Interviewer: A leucine on one of the target's helices sits where the nanobody's CDR1 and CDR3 loops meet. The target is a MarR family transcriptional regulator from Halobacteria, with this sequence: MSTSERRLTVPNEIASPQAKLVYLAVHVTDEPTVTRLQQLLGLSKLTLLPLLASLDDRDLVRRTEDGYVGR

The starting nanobody is: QVQLVESGGGLVQAGGSLRLSCAASGSIFDILLMGWYRQAPGKQRELVAAINSFGNTNYADSVKGRFTISRGNAKNTVYLQMNSLSVEDTAVYYCAALAAGPTVVVRGGYDFNYWGQGTQVTVSS

Predicted structure:
Amino acid sequence: MSTSERRLTVPNEIASPQAKLVYLAVHVTDEPTVTRLQQLLGLSKLTLLPLLASLDDRDLVRRTEDGYVGR
Amino acid sequence: QVQLVESGGGLVQAGGSLRLSCAASGSIFDILLMGWYRQAPGKQRELVAAINSFGNTNYADSVKGRFTISRGNAKNTVYLQMNSLSVEDTAVYYCAALAAGPTVVVRGGYDFNYWGQGTQVTVSS
Repeated sequence: MSTSERRLTVPNEIASPQAKLVYLAVHVTDEPTVTRLQQLLGLSKLTLLPLLASLDDRDLVRRTEDGYVGR
Repeated sequence: QVQLVESGGGLVQAGGSLRLSCAASGSIFDILLMGWYRQAPGKQRELVAAINSFGNTNYADSVKGRFTISRGNAKNTVYLQMNSLSVEDTAVYYCAALAAGPTVVVRGGYDFNYWGQGTQVTVSS
């Protein structure tokens, strides 16, 4: 049976490649916890958390109990 | 769209080495993360190694110290150097990419949005 698929337009306001990487990772990962994203992307919390916060401030991701979801 | 072409698979004796290559093409996409997955018969697909556009790497515990992922100088190319191979490394190896473009397809259950067709690696005892 086909899995759910959706099309996503990457907003032009995400200018940096680091922010694009994090944005896409949150949208494609089933369980995008901070730990999962660190492991997948090879990034430290010092790098990852500010990027997630910036995306959250722009309403492009949203923080949940254990991680993030794509908006 | 992004197309991924793997090469380098084949038959190798235990203790031997292989080098896999994956080239990504796509004129309008930024390739942000590339990696390798493998799937052995009767097992679930597992991430082997990944490298992001900044050079950060990640490895499965089962391959640390034996496998090395690296990026090519120009083109969107990654390599997987596999040393000290054993029968347990036998699997289909898939190249995968996380790429940004004007529109991307997102599918649940995957960490990457583009996949190659896979290349067979067989380690004989």

How should I read the comparisons?

Designer: Every structure and every change in binding here is computed by a model, not measured. Numbering runs sequentially along each chain, with no antibody scheme, which makes that leucine the target's Leu40. Mutations are always in the binder, and each variant is compared with the parent sequence, the best design so far.

Interviewer: F54H+L98I+D111E would impair recognition of the target. True?

Designer: True, as predicted. In the parent sequence, Phe54 rests on the target's Pro17 and Gln18, Leu98 on its Leu24, Ala25 and Val28, and Asp111 forms a salt bridge with its Arg36. The variant has no reliable pose, so I can't say which contact suffers.

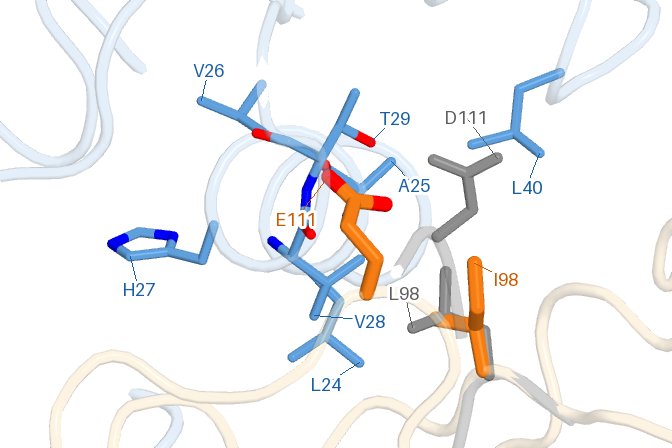
D111E and L98I are laid onto the parent's pose near target Leu24, Val28 and Leu40, with old side chains gray, new ones orange and target residues blue. The close-ups each come from a single predicted structure, whose polar contacts are dashed; a bond that most other predictions lack is treated as absent in the text.

Interviewer: Does P102S+V105T+D111F undermine what the parent sequence does well?

Designer: No, it is predicted to keep pace, and the parent stays. Binder Ser102 only grazes the target, Thr105 still meets target Glu5, and Phe111 gives up the salt bridge to lie on target Val28. The pose shifts, and new CDR2 contacts may offset losses at target Gln39 and Leu40.

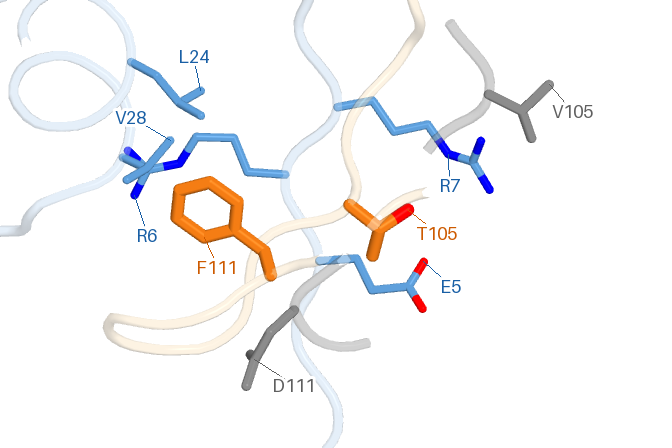
D111F and V105T appear near target Glu5 and Val28, with the old binder laid onto the new pose.

Interviewer: Briefly, how does F54I+G101R change binding?

Designer: It erodes predicted binding. The binder loses the aromatic ring against target Pro17, and a glycine close to target Val10 becomes a long, charged arginine. Either could hurt, but the new pose is too uncertain to tell.

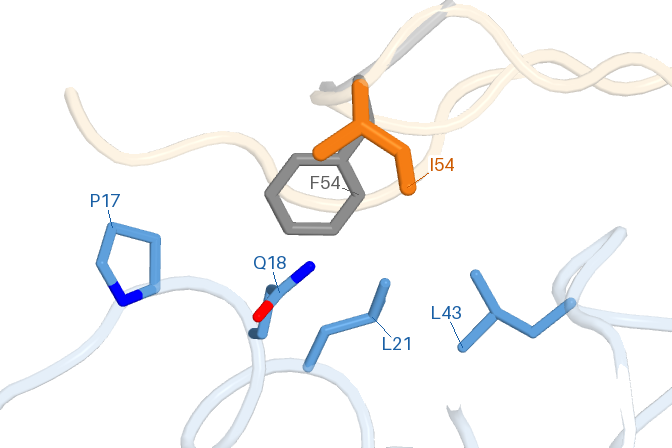
F54I is laid onto the parent's pose beside target Pro17, Gln18, Leu21 and Leu43.

Interviewer: What happens when the binder carries V105T+V106I?

Designer: Predicted binding stays about level, so neither is kept. Binder Thr105 still touches target Glu5. Binder Ile106 retains valine's backbone hydrogen bond to target Arg6, along with its packing, and also reaches target His27. This stretch seems to tolerate similar branched side chains.

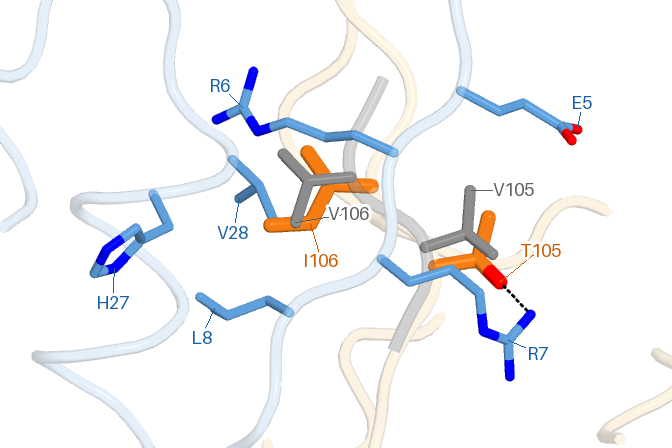
V106I and V105T are shown with target Glu5 through Leu8, His27 and Val28.

Interviewer: What's the verdict on G109Q+D111F?

Designer: Neutral, with modelled binding about unchanged and the parent retained. Binder Gln109 loses glycine's backbone hydrogen bond to target Asp30, and Phe111 again trades the salt bridge for target Val28. New contacts at target Pro17 and Gln18 may compensate.

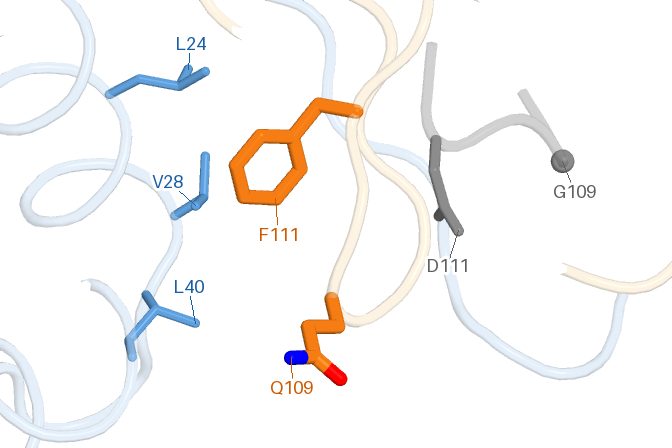
D111F and G109Q appear near target Leu24, Val28 and Leu40, with the old binder laid onto the new pose.

Interviewer: Suppose I say L32I+F54W+V104Y impairs recognition. Is that true?

Designer: Yes, recognition is expected to suffer. The parent's Leu32 nestles among target Pro17, Lys20 and Leu21, with Phe54 nearby, while its Val104 pairs backbones with target Leu8. Larger rings might crowd these places, though there is no dependable pose to check.

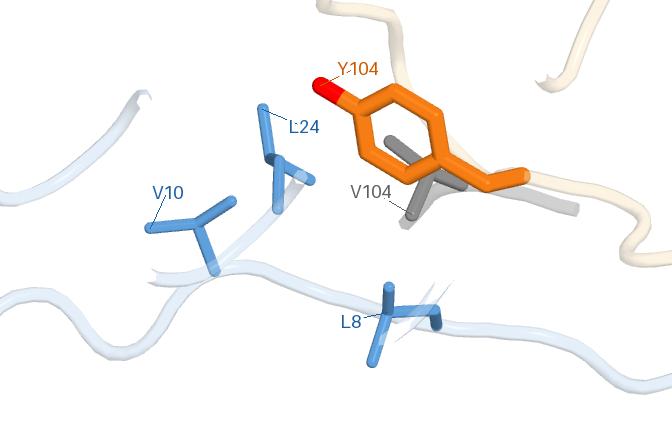
V104Y is shown with target Leu8, Val10 and Leu24.

Interviewer: Does N58Y+F112Y undercut the parent sequence?

Designer: Yes, the prediction is worse. Binder Asn58 normally hydrogen-bonds to the backbone of target Gln39, and Phe112 leans on target Leu40. Tyrosine may be too long for the first job or too polar for the second, but the variant's placement is unresolved.

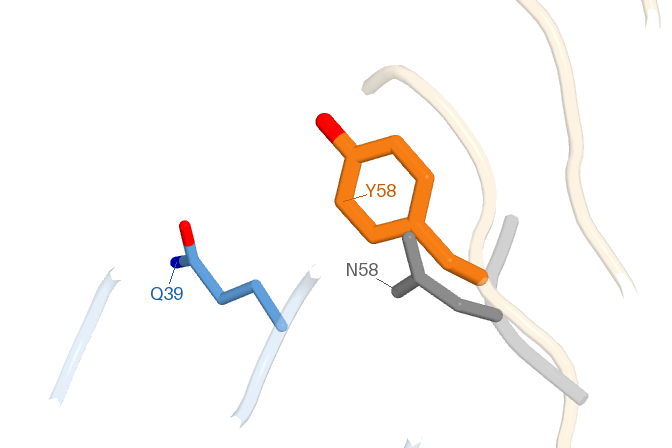
N58Y is shown beside target Gln39.

Interviewer: What does L32F+N52W+N56W do to binding?

Designer: It weakens it in the model. The parent's Asn52 hydrogen-bonds to the backbone of target Leu41, and its Asn56 lies against target Gly42. Such close approaches may leave little room for tryptophan, although Phe32 adds bulk to the binder too and no clear pose emerges.

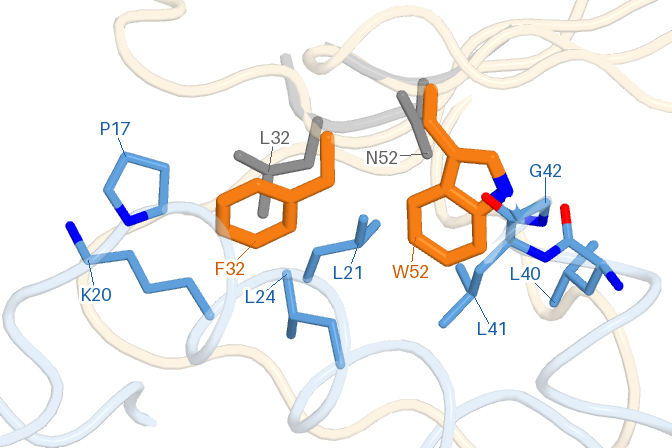
L32F and N52W are laid onto the parent's pose near target Pro17, Lys20, Leu21 and Leu41.

Interviewer: What becomes of binding with N52I+V104Y+R107I?

Designer: It is predicted to deteriorate. Isoleucine can reproduce neither binder Asn52's side-chain hydrogen bonding nor binder Arg107's salt bridge to target Glu5. V104Y again appears in a losing combination, but without a trustworthy pose or a single mutation, its share is unknown.

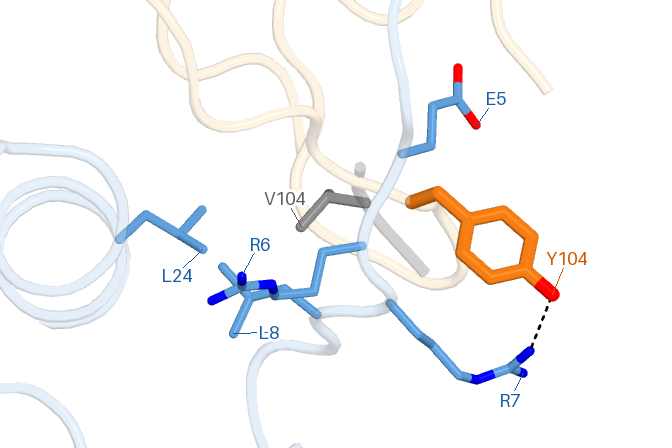
V104Y is shown with target Glu5 through Leu8 and Leu24.

Interviewer: Your verdict on V105N+R107S?

Designer: Unfavourable, with weaker predicted binding. Both original side chains lie against target Glu5, and the arginine complements its charge. Short polar replacements plausibly give up that support, though where this variant sits is uncertain.

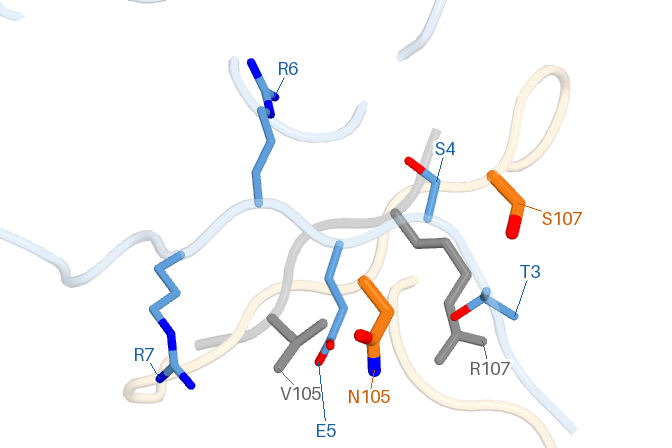
V105N and R107S are shown along target Thr3 through Arg7.

Interviewer: G108P would impair recognition. True or false?

Designer: False; predicted recognition improves, and G108P joins the parent sequence. Like the glycine, the proline only brushes the target, now at Ser4, His27 and Val28. Binder Asp111, however, gains a backbone hydrogen bond with target Val28. Proline restricts the backbone, so I infer that it holds CDR3 in a useful shape.

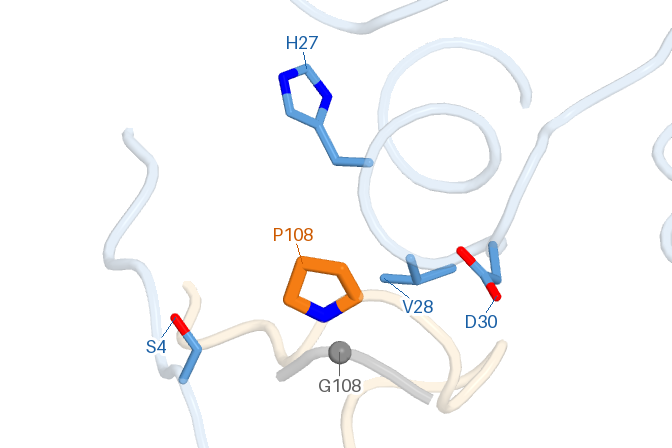
G108P is shown with target Ser4, His27, Val28 and Asp30.

Interviewer: Does N56S+L98F undermine this new parent?

Designer: Yes, the prediction is far worse. Binder Asn56 had touched target Gly42, and Leu98 had fitted against target Leu24 and Val28. A rigid ring may not fit that helix face, but the pose is unsettled and the serine could contribute.

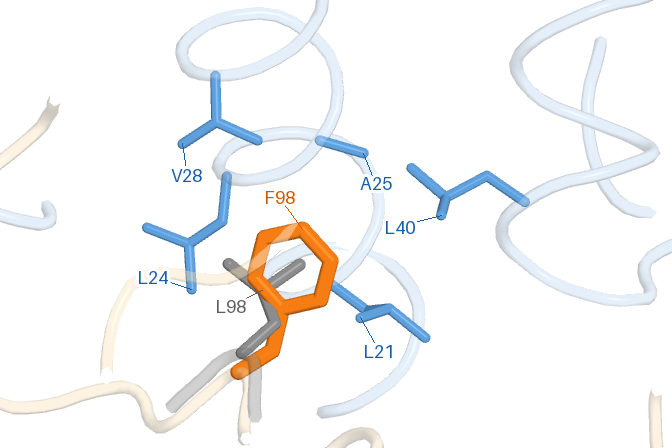
L98F is shown among target Leu21, Leu24, Ala25, Val28 and Leu40.

Interviewer: Tell me briefly how A99F changes binding.

Designer: It erodes computed binding. Alanine and phenylalanine alike only skim target Leu24, so the ring adds little. Meanwhile, binder Asp30 loses its salt bridge to target Lys20, and binder Leu98 and Asp111 lose their packing and hydrogen bond, respectively, with target Val28. The bulk probably disturbs the loop indirectly.

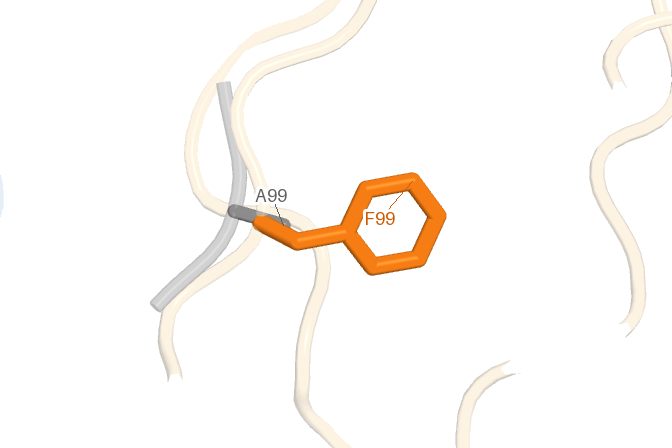
A99F is shown with no target residue close enough to be drawn.

Interviewer: What happens with F54V+F112L?

Designer: Binding is expected to decline. Binder Leu112 still reaches target Leu40, but Val54 makes no lasting contact where phenylalanine covered target Pro17 and Gln18. The binder also loses its contact with target Gly42 and backbone bond to target Val28. Valine may be too short, though it isn't tested alone.

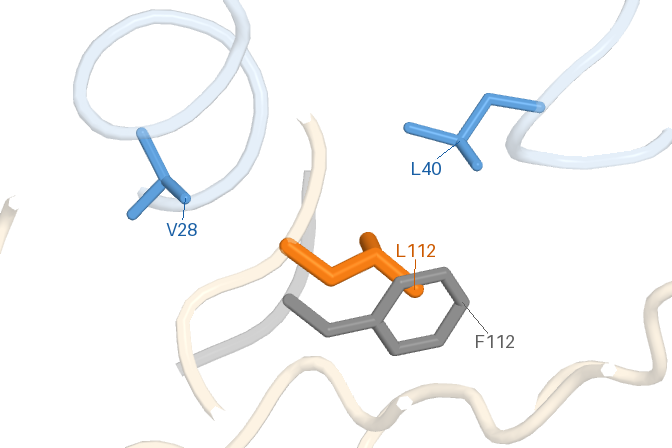
F112L is shown with target Val28 and Leu40.

Interviewer: How do you judge A100Y+R107K+D111I?

Designer: Unfavourably, as modelled binding weakens. In the parent sequence, Ala100 hardly reaches target Leu24, Arg107 lies on target Glu5, and Asp111 meets target Val28 and Leu40. Lysine preserves the positive charge, but with no credible pose, the contacts don't explain the loss.

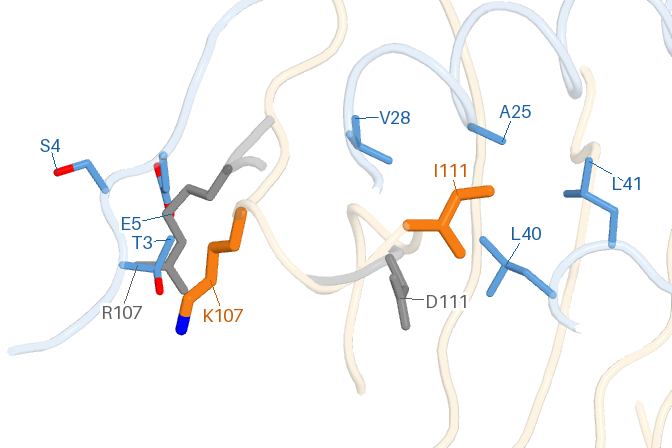
D111I and R107K are shown near target Glu5, Val28 and Leu40.

Interviewer: G101E+V105Y+V106W would impair recognition. Is that so?

Designer: No, predicted recognition improves greatly, and all three are carried forward. Binder Trp106 keeps the backbone bond to target Arg6 and extends valine's packing to target Arg7 and His27. Binder Tyr105 lies on target Glu5 and Arg7, as valine did, while Glu101 remains peripheral.

Binder Pro102 also gains a backbone bond with target Val10, although some contacts go, including the salt bridge to target Lys20. Longer backbone pairing and broader aromatic packing may explain the gain, but no single mutation can take the credit.

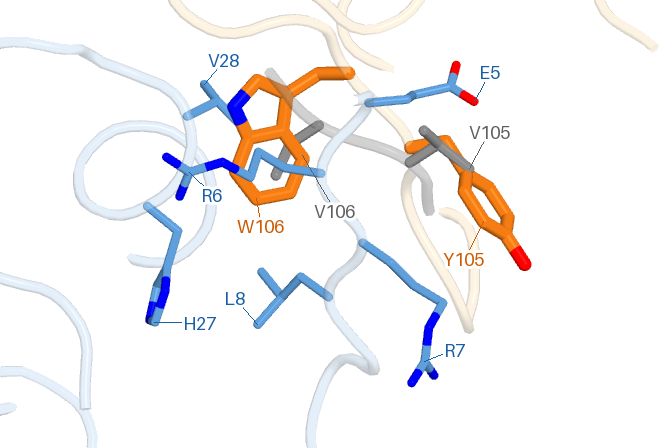
V106W and V105Y are shown with target Glu5 through Leu8, His27 and Val28.

Interviewer: Does W106I+G109Y+F112W undermine what the parent now does well?

Designer: Yes, severely, according to the prediction. Binder Tyr109 keeps the backbone bond to target Asp30, and Trp112 stays on target Leu40. Binder Ile106 lacks tryptophan's contact with target Arg7, and Pro108 and Leu47 come away from target Arg6 and Leu40, respectively. That fits a role for the large ring at binder position 106, though either added aromatic could also hurt.

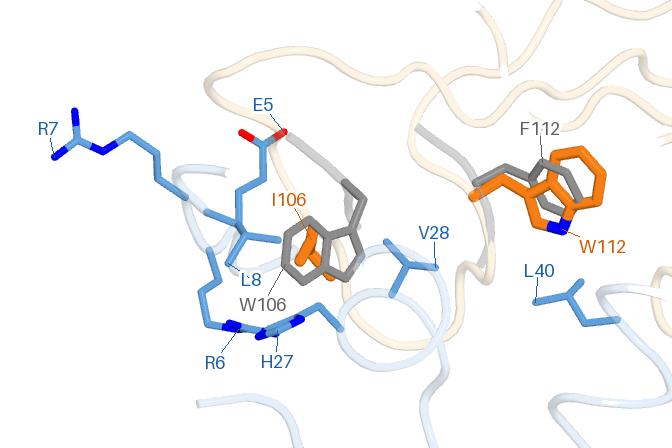
W106I and F112W are shown with target Arg6, Arg7, Leu8, Val28 and Leu40.

Interviewer: In short, how does F29S+A50V change binding?

Designer: It boosts predicted binding, and both are kept. Binder Val50 presses on target Leu40, which alanine scarcely reached, and binder Leu33 picks up target Leu21. A few contacts lapse, including binder Trp106's with target His27. Valine probably fills a hydrophobic gap, but binder position 29, with no stable contact before or after, could act indirectly.

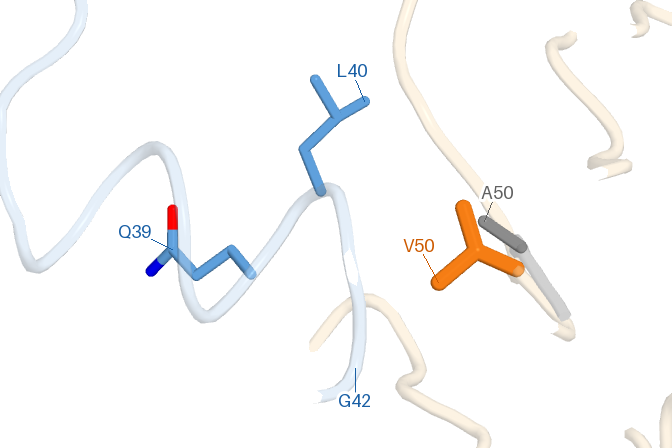
A50V is shown with target Gln39, Leu40 and Gly42.

Interviewer: Which design comes out best overall?

Designer: The one carrying F29S+A50V+G101E+V105Y+V106W+G108P. It is predicted to bind far better than the start, and its interface is modelled with confidence. Its sequence is: QVQLVESGGGLVQAGGSLRLSCAASGSISDILLMGWYRQAPGKQRELVAVINSFGNTNYADSVKGRFTISRGNAKNTVYLQMNSLSVEDTAVYYCAALAAEPTVYWRPGYDFNYWGQGTQVTVSS

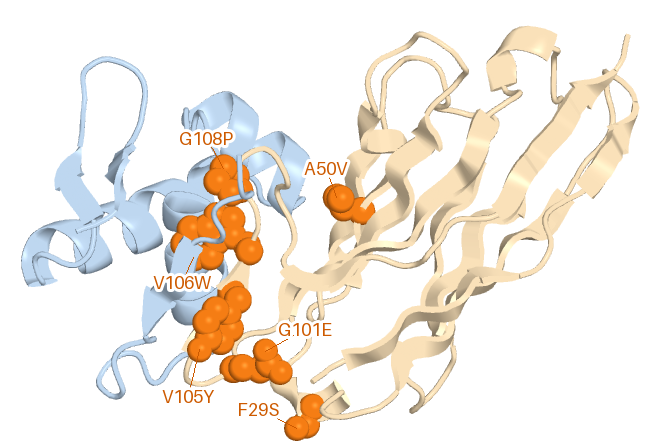
The whole final complex shows the target in pale blue and the binder in pale orange, with side chains that differ from the start as orange spheres.

Interviewer: So what does this target want from a binder?

Designer: The predictions favor a CDR3 that runs along the target's strand, with binder Pro102, Val104 and Trp106 making backbone hydrogen bonds to target Val10, Leu8 and Arg6. They favor proline at binder position 108 and, as part of a combination, aromatics at 105 and 106, where tryptophan spans the strand and target Val28.

On the helices, they favor hydrophobic cover for target Leu40 from binder Leu33, Leu47, Val50 and Phe112. Binder Leu32 and Leu98 supply medium-sized aliphatic chains for target Leu21 and Leu24, and binder Phe54 supplies a ring for target Pro17. Around these, the binder's small asparagines at 52, 56 and 58 meet the target's Gln39 to Gly42 stretch. Binder Asp111 pairs with target Arg36, though that salt bridge appears replaceable.

The predictions argue against phenylalanine at binder position 99. They also disfavor combinations that replace the binder's Leu32, Phe54, Leu98, Arg107, Phe112 or those asparagines, or that put tyrosine at 104. Those warnings are less certain for any one position, because the mutations come in groups.